# Designing a minibinder for a hemerythrin HHE domain protein

The target, a hemerythrin HHE cation binding domain-containing protein from Actinomycetes: MATTSDVVVASSPQDAEAVEAVEQHHAELAGRLGALTTALVGAAESAEGERFEQAHRSAVRFCTEELLPHAAAEERLLYPAARSREARLVDGMIAEHNSIKGLVDELSAAEQPVRAAAAIRALRALFEVHLLKENELLLPVLAQDPAVSLSTVLEGMHELLGGAEQTESTPSDHGHGHGSCGCGESDSGTPELDVRAVPHAIRHATVFGAFDAIGTGGSLVLVAPHDPLPLLRQLDERAAGRVDVEYLERGPQAWRLRLTRT

The starting binder, 76 residues long: MPFYLIFRSRETFRAFLRVLAREYGLSSRDVAALLAAFDAGPGSPAIRRIVRRRPFRDAGIDIREYRRFLRELRRQ

The two are predicted to dock like this:
Amino acid sequence: MATTSDVVVASSPQDAEAVEAVEQHHAELAGRLGALTTALVGAAESAEGERFEQAHRSAVRFCTEELLPHAAAEERLLYPAARSREARLVDGMIAEHNSIKGLVDELSAAEQPVRAAAAIRALRALFEVHLLKENELLLPVLAQDPAVSLSTVLEGMHELLGGAEQTESTPSDHGHGHGSCGCGESDSGTPELDVRAVPHAIRHATVFGAFDAIGTGGSLVLVAPHDPLPLLRQLDERAAGRVDVEYLERGPQAWRLRLTRT
Amino acid sequence: MPFYLIFRSRETFRAFLRVLAREYGLSSRDVAALLAAFDAGPGSPAIRRIVRRRPFRDAGIDIREYRRFLRELRRQ
């Protein structure tokens, strides 16, 4: 049954675009964390020390350079805009940010592979629930409030987070200096992303985030409910053609594709 | 005051399109094209429009945005 919660009402076209942009960015972060989690858990299971160290370094870098700064920007700009309407929710979200910081500290300090795997798995679960609450409980309230300019908040967050990226409009800069994950054995450690349970509206951005987490020569297995032709076109454009697509299964219940960063 | 709709669910959007088809006489080709635009992902020009017809009045939709959406769709 369709409900009004499936439709967000925005008070301006700029805020409608901002809601979509925030939700896409959240999906990209969640997708990237998901792929890093799978890679780190796989590396921990393999007992391959260099593979573990590379996956661990990549995961810690993402958390310290992307995830925690995103949380800090929310506390500085997004949450103050919401506090007058949702003070108890905002207080709870800040408490969750503190728990996220604690799990990042545990992940960063973990020397034993099993402890790193446990920390990143807990972090992923907490972060996914946290983002769901922002998308479902916080954003709709802000979007429909004409006293709040969500688009202005989003612009401020972009300035706070990505000054260097502002100077370059090209999408390639994000992964250029950081794409040096090892080209280790991919057979047993290839991340699998099943988007059949991912809401349609954020499915593509989740895949983009996950694909951004793999290095040159690395692969991701996508599991989708249908042949994902529009997604594949967008991914190809986003990667400037540096994506190889191999169909592993062509339905009817699951479409499994190996996506390789070339 | 115009309101802008962000559809999170394909099924909710499809239900909205069925009402549009009934009220404005949209062809099945028009409906299929709108669904294909939605399936292309977030940021498509699917629907940020408002419809003034009776089923849409209860949602507070502005007809000027709906008309703009229809013109834009036909240009694609």
């Amino acid at each position: 049954m369709a409900t009004t919660s499936d439709v967000v009402v925005a008070s301006s076209p700029q805020d409608a675009e901002a809601v979509e942009a925030v939700e896409q960015h959240h999906a990209e972060l969640a997708g990237r964390l998901g792929a890093l989690t799978t890679a780190l858990v796989g590396a921990a299971e393999s007992a391959e020390g260099e593979r573990f160290e590379q996956a661990h370094r990549s995961a810690v870098r993402f958390c310290t350079e992307e995830l925690l700064p995103h949380a800090a920007a929310e506390e500085r700009l997004l949450y103050p805009a919401a506090r007058s309407r949702e003070a108890r929710l905002v207080d709870g979200m800040i408490a969750e940010h503190n728990s996220i910081k604690g799990l990042v500290d545990e992940l960063s300090a973990a020397e034993q592979p099993v402890r790193a795997a446990a920390a990143i798995r807990a972090l992923r679960a907490l972060f996914e629930v946290h983002l769901l609450k922002e998308n479902e409980l916080l954003l709709p309230v802000l979007a429909q409030d004409p006293a709040v300019s969500l688009s202005t908040v989003l612009e401020g967050m972009h300035e706070l987070l990505g000054g260097a990226e502002q100077t370059e409009s090209t999408p390639s800069d994000h992964g250029h200096g950081h794409g040096s994950c090892g080209c280790g054995e991919s057979d047993s450690g290839t991340p699998e992303l099943d988007v059949r349970a991912v809401p349609h509206a954020i499915r593509h951005a989740t895949v983009f985030g996950a694909f951004d987490a793999i290095g040159t020569g690395g692969s991701l297995v996508l599991v989708a409910p249908h042949d994902p032709l529009p997604l594949l076109r967008q991914l190809d454009e986003r990667a400037a053609g540096r994506v190889d697509v191999e169909y592993l299964e062509r339905g009817p219940q699951a479409w499994r594709l190996r996506l390789t960063r070339t | 005051m115009p309101f802008y709709l962000i559809f999170r669910s394909r099924e909710t959007f499809r239900a909205f399109l069925r009402v549009l088809a009934r009220e404005y006489g949209l062809s099945s080709r028009d409906v299929a094209a709108l669904l294909a635009a939605f399936d292309a992902g977030p940021g498509s020009p699917a629907i940020r429009r408002i419809v003034r017809r009776r089923p849409f009045r209860d949602a507070g939709i502005d007809i000027r945005e709906y008309r703009r959406f229809l013109r834009e769709l036909r240009r694609q």

The site includes the target's N-terminal stretch from Ser5 to Ser12, the helix after it, and residues further along the chain, such as Glu136 and His204. None of these binders has been made or tested, and every structure and binding effect is a prediction.

Each mutant is compared with the template, the best design so far. The first template is the starting binder, which cannot be placed reliably on the target.

## S44L

Does S44L reduce predicted binding? No, it stays about level. A hydrophobic leucine replaces serine in the binder's third helix, but neither version finds a dependable position on the target. Ser44 stays.

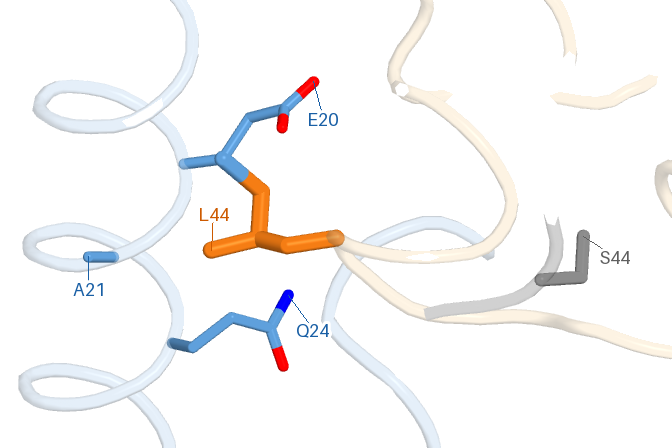
S44L near target Glu20, Ala21 and Gln24, with the old binder overlaid on the new pose, the old side chain gray, the new one orange and target residues blue. Each close-up shows one of several predicted models, with close polar atoms joined by dashes; the description keeps to bonds found in a majority of the models.

## F38Y

Is F38Y positive, negative or null for predicted affinity? Null, most likely. Adding a hydroxyl to this ring in the binder's second helix leaves the binding mode unresolved, and the template is unchanged.

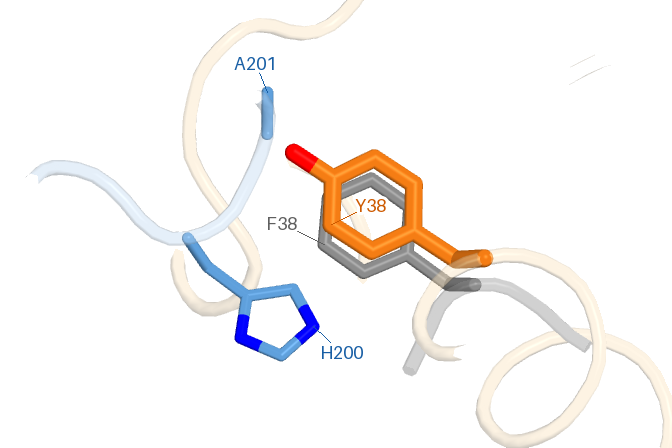
F38Y with target His200 and Ala201.

## I6V/P45R

Is predicted binding impaired by I6V/P45R? Not at all; it's enhanced, and this mutant becomes the template. A defined complex appears, in which Val6 of the binder's strand pairs its backbone with target Val8 and rests against target Ala16 and Val19. Arg45, in the third helix, makes no lasting contact. The smaller valine may fit better, or removing proline may steady the helix; the effects cannot be separated.

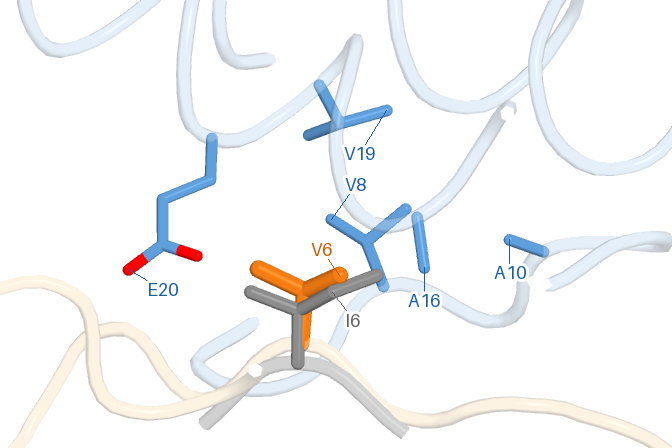
I6V among target Val8, Ala10, Ala16, Val19 and Glu20.

## F38V/A40N

Does F38V/A40N enhance predicted binding? No, it reduces it. In the template's second helix, Phe38 lies against target His200, and the Ala40 backbone hydrogen-bonds to target His204 and Gln234. The mutant has no dependable placement, perhaps from losing the ring or crowding the alanine's position, and is dropped.

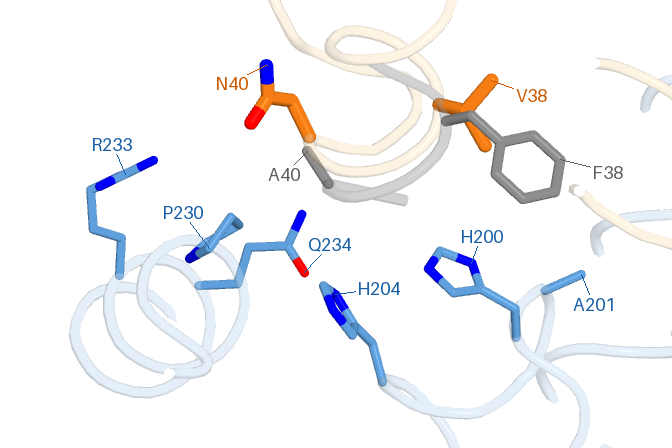
F38V/A40N overlaid on the template's pose, near target His200, Ala201, His204 and Gln234.

## Y4V/V6L/R8I

Is Y4V/V6L/R8I a predicted gain, a loss or neutral? A large loss, so it is discarded. In the template, Tyr4 and Val6 pair with the target's strand, and the tyrosine covers target Ala10 through Pro13. Binder Arg8 forms salt bridges with target Glu23 and Glu136, which isoleucine cannot do. With all three changed the complex is no longer defined, and no single substitution can be blamed.

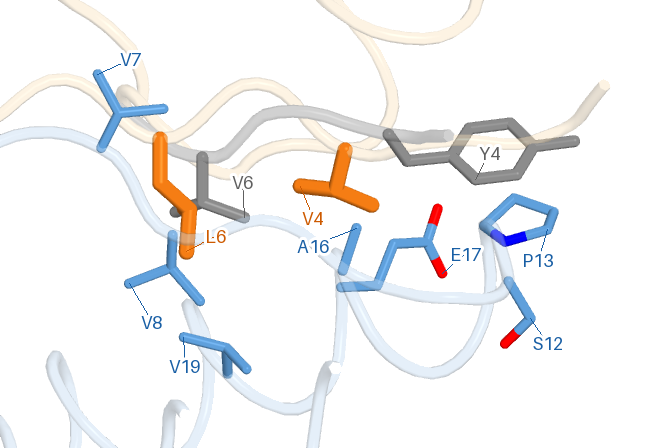
Y4V and V6L overlaid on the template's pose, near target Val8, Pro13, Ala16 and Val19.

## F7L

Is F7L predicted to bind more strongly or more weakly than the template? More weakly. Phe7, in the binder's strand, leans on target Val7, while the leucine version cannot be placed with confidence. That modest contact does not readily explain the loss. Phe7 stays.

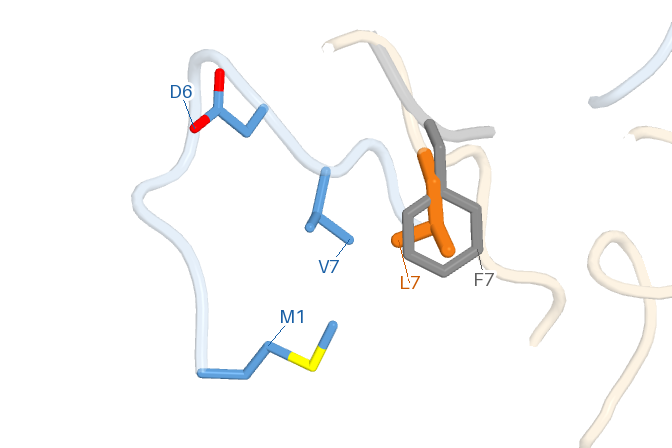
F7L with target Met1, Asp6 and Val7.

## S44L revisited

Does S44L reduce predicted binding on the present template? No, binding holds. Binder Ser44 has no consistent contact, whereas Leu44 hydrogen-bonds to target Glu20 through its backbone. This brings no clear benefit, so it is not adopted.

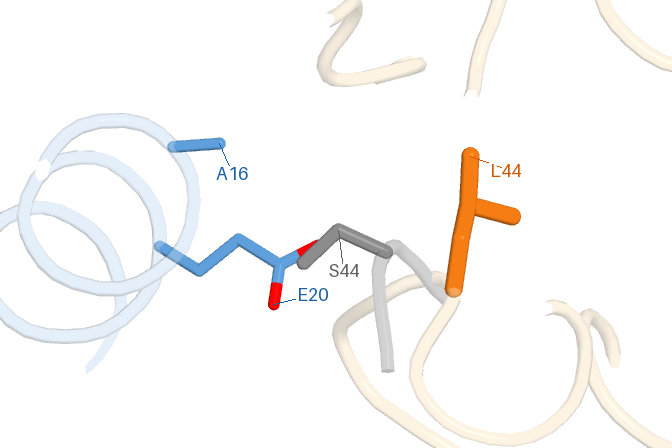
S44L with target Ala16 and Glu20.

## S44A

How does S44A rate for predicted affinity? Null, most likely. Binder Ala44 makes the same backbone bond to target Glu20 as leucine, which suggests that side-chain size matters little here. The template keeps serine.

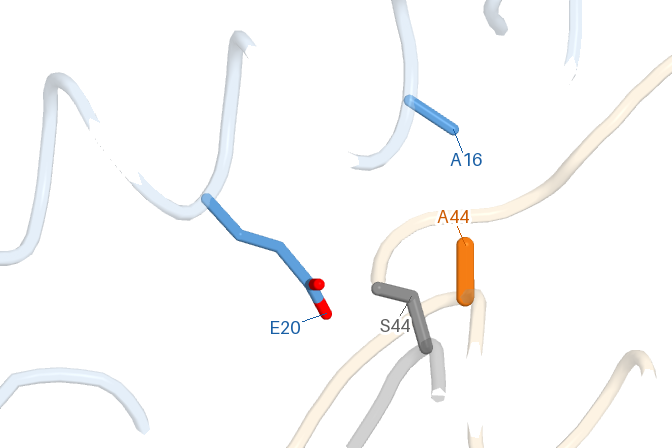
S44A beside target Ala16 and Glu20.

## T12S/G43S/R57K

Is predicted binding impaired by T12S/G43S/R57K? Yes, and the mutant is set aside, its position on the target uncertain. Thr12, in the template's first helix, touches and hydrogen-bonds to target Asp6, while Gly43 in the third helix and Arg57 in a loop have no regular partners. Losing threonine's methyl may matter, but so may the other substitutions.

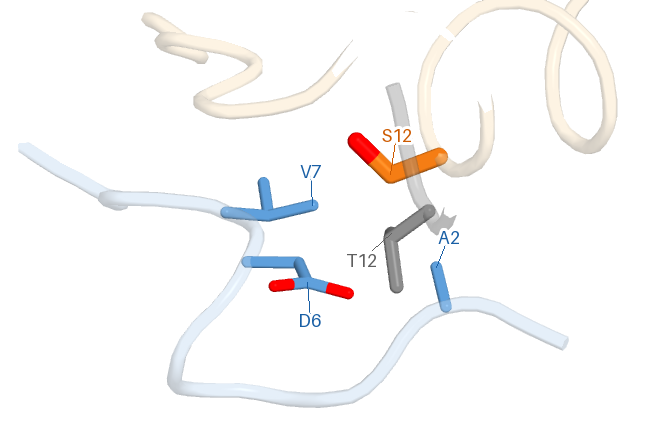
T12S with target Ala2, Asp6 and Val7.

## R8H/A40L

Does R8H/A40L enhance predicted binding? No, it reduces it, and the template stands. Besides its salt bridges, binder Arg8 hydrogen-bonds to the backbones of target Ser5 and Asn135. Histidine is shorter and mostly uncharged, so it probably cannot maintain this network. Leucine also adds bulk where binder Ala40 approaches target His204, and either change could explain why the placement becomes unreliable.

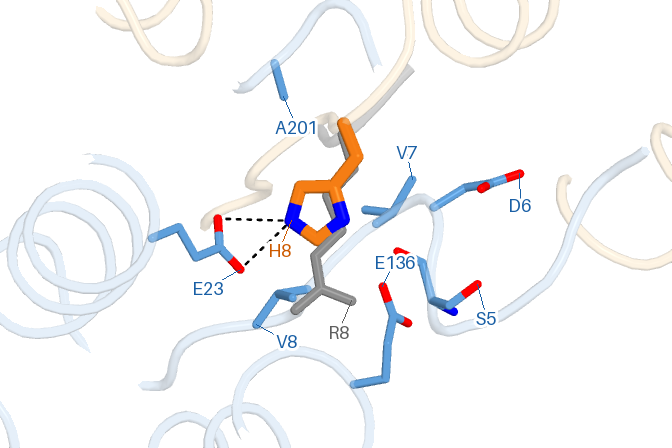
R8H near target Ser5, Asp6, Glu23 and Glu136.

## S9T/P42R/P55G

Does S9T/P42R/P55G count as a predicted gain, a loss or neutral? A large gain, and it becomes the template. In the loop after the binder's strand, Thr9 keeps serine's contact with target Asp6 but loses its hydrogen bond. Arg42, in the third helix, only grazes target Glu20, where proline sat more closely. Binder loop position 55 has no steady partner either way.

Elsewhere, binder Val6 gains contact with target Val8, binder Thr12 with target Val7, and the binder's Ser44 backbone bonds to target Glu20. Some contacts with target Asp6, His200 and Gln234 disappear. Removing two prolines may let the binder settle differently, but the contacts do not account for so large a gain.

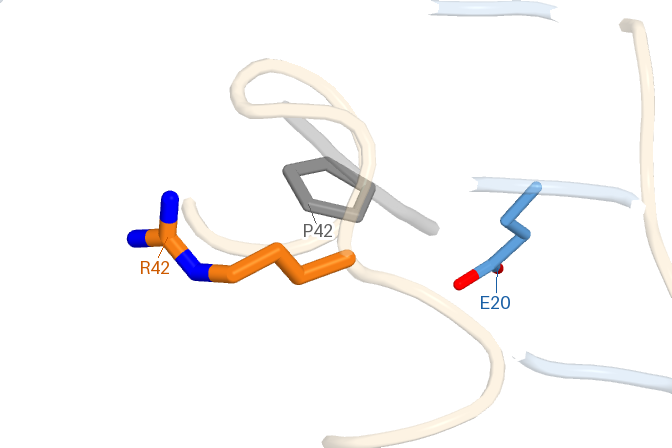
P42R with target Glu20.

## R48W

Is R48W a stronger or weaker binder in the prediction? Weaker, so it is rejected. Arg48, in the binder's third helix, touches target Pro13 and forms a salt bridge with target Glu17. Tryptophan does neither and merely brushes target Ala16. Positive charge appears to suit this acidic spot better than aromatic bulk.

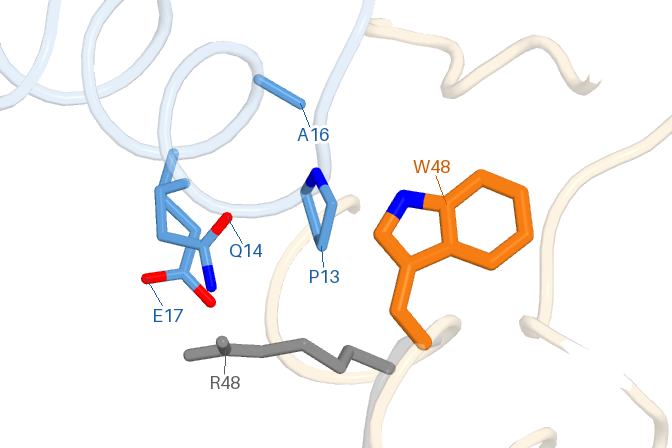
R48W near target Pro13, Gln14, Ala16 and Glu17.

## F3M/L5V/F69Y

Does F3M/L5V/F69Y reduce predicted binding? Yes, and the template is retained. Binder Met3 still meets target Val9, as phenylalanine does. In the binder's strand, however, Leu5 spans target Val7 and Val9, while valine reaches only Val7. Tyr69, in the binder's fourth helix, loses phenylalanine's contact with that same Val7. Thinner hydrophobic cover over the target's strand is a plausible cause.

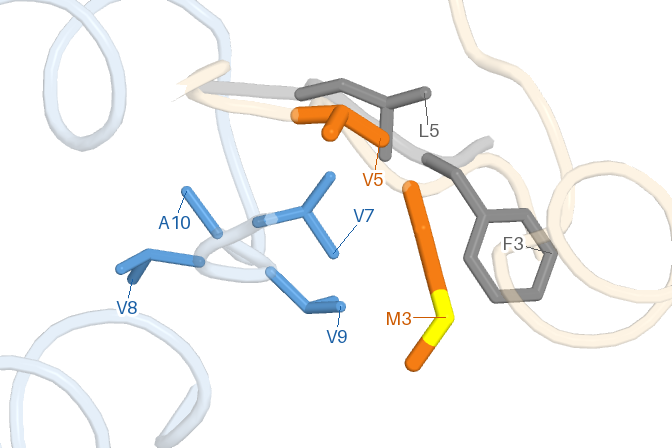
F3M and L5V along target Val7, Val8, Val9 and Ala10.

## F3N

Is F3N positive, negative or null for predicted affinity? Negative, most likely. Asn3, just before the binder's strand, still touches target Val9, though binder Thr12 loses contact with target Val7. A polar amide is probably a poorer partner for valine than a phenyl ring. Phe3 stays.

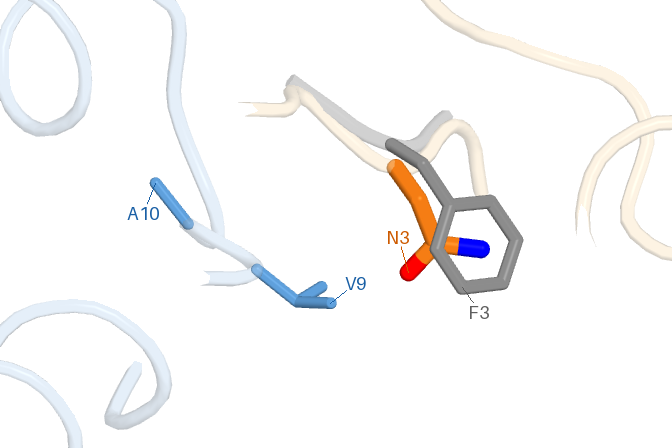
F3N with target Val9 and Ala10.

## F7P

Is predicted binding impaired by F7P? No, it improves, and F7P joins the template. Like the phenylalanine in this background, binder Pro7 only skims target Asp6 and Val7. The gains lie elsewhere: binder Arg8, Ser44 and Asp58 now meet target Val8, Glu17 and Pro13, respectively, although binder Thr12 and Arg48 give up contacts with target Val7 and Pro13.

Leucine fared worse here on an earlier template, so simply removing the aromatic ring is an unlikely explanation. Proline may instead hold the backbone in a useful shape at the end of the strand.

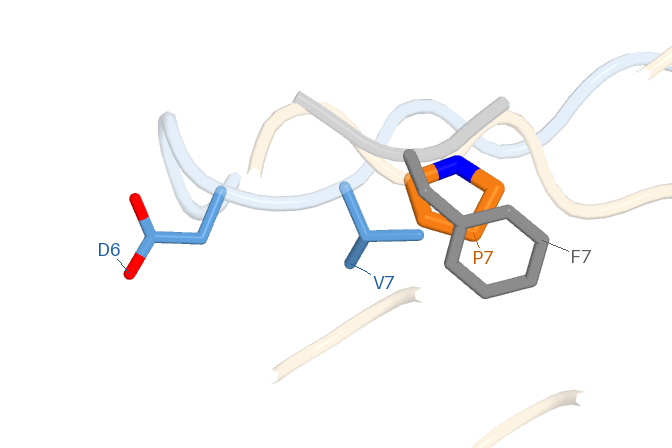
F7P with target Asp6 and Val7.

## E11R

Does E11R enhance predicted binding? No, it is essentially unaltered. Neither side chain at this position in the binder's first helix engages the target consistently, which probably explains why reversing the charge does so little. Glu11 stays.

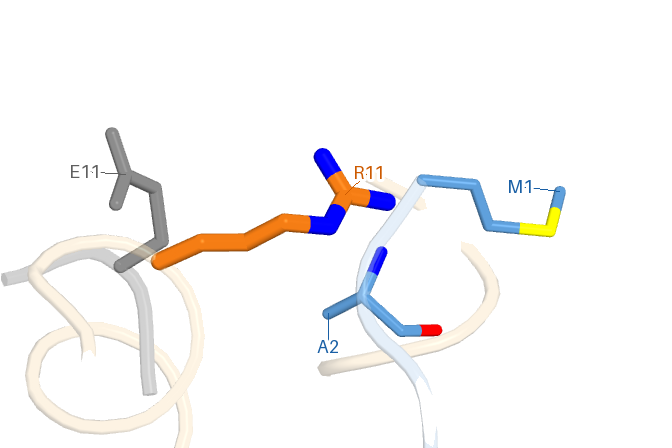
E11R with target Met1 and Ala2.

## L5R/D39E

Is L5R/D39E a gain, a loss or neutral for predicted binding? A large loss, and it is discarded. In the template, Leu5 rests on target Val7, and the Asp39 backbone hydrogen-bonds to target His204. The mutant loses any well-defined placement. A charge against the hydrophobic strand is the likelier culprit, though the longer Glu39 is not tested alone.

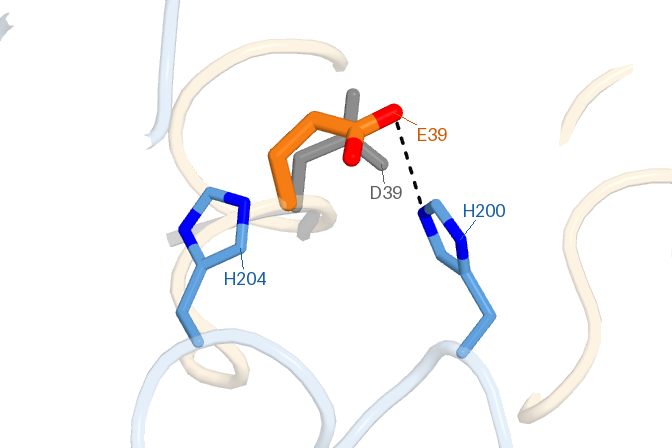
D39E with target His200 and His204.

## Y4T/F69W

Is Y4T/F69W predicted to be stronger or weaker than the template? Much weaker, so it is not kept. Binder Thr4 preserves the backbone bond to target Ala10 and touches target Pro13 and Ala16, but lacks tyrosine's broad cover of Ala10, Ser11 and Ser12. Binder Trp69 loses contact with target Val7. Both may contribute, and backbone pairing alone seems insufficient.

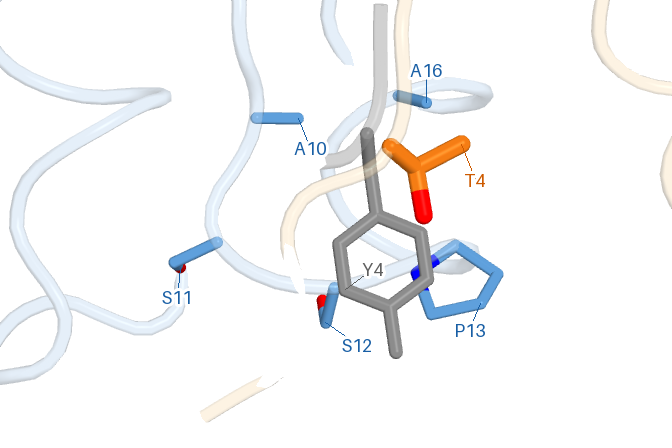
Y4T near target Ala10, Ser11, Ser12, Pro13 and Ala16.

## The final design

The best design carries I6V/F7P/S9T/P42R/P45R/P55G. It has a confidently modelled interface and is predicted to bind far better than the starting binder.

Its sequence: MPFYLVPRTRETFRAFLRVLAREYGLSSRDVAALLAAFDAGRGSRAIRRIVRRRGFRDAGIDIREYRRFLRELRRQ

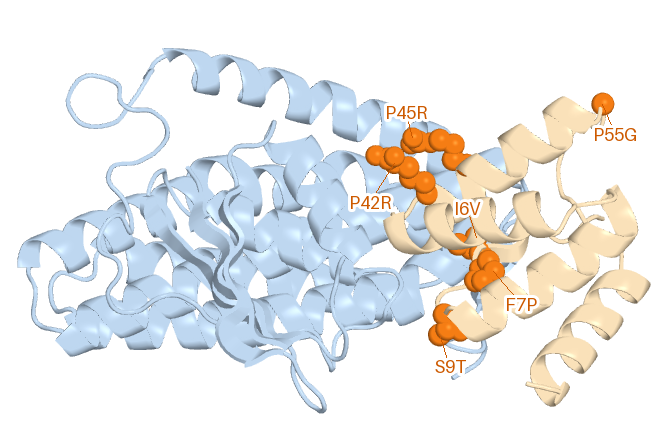
The final complex, with the target pale blue, the binder pale orange and side chains that differ from the start as orange spheres.

## What this target wants from a binder

The predictions favor a binder strand that pairs with the target's N-terminal strand, using the backbones of binder Tyr4, Val6 and Arg8. Binder position 4 seems to want a broad aromatic side chain, and position 6 a compact hydrophobic one. Binder Phe3, Leu5 and Phe69 supply nonpolar cover for target Val7 and Val9, and proline is the favored residue at binder position 7.

Around this core, the predictions favor long, positive side chains facing the target's glutamates: binder Arg8 for Glu23 and Glu136, and binder Arg48 for Glu17. Binder Phe38 and the Asp39 backbone add support near target Ala201 and His204, while binder positions 11 and 44 tolerate the changes tried.

The models argue against polar or charged residues facing the target's valines, shrinking binder Tyr4, and replacing binder Arg8 or Arg48 with uncharged residues. Only F3N and R48W test these warnings singly, so the rest remain inferences from combined substitutions.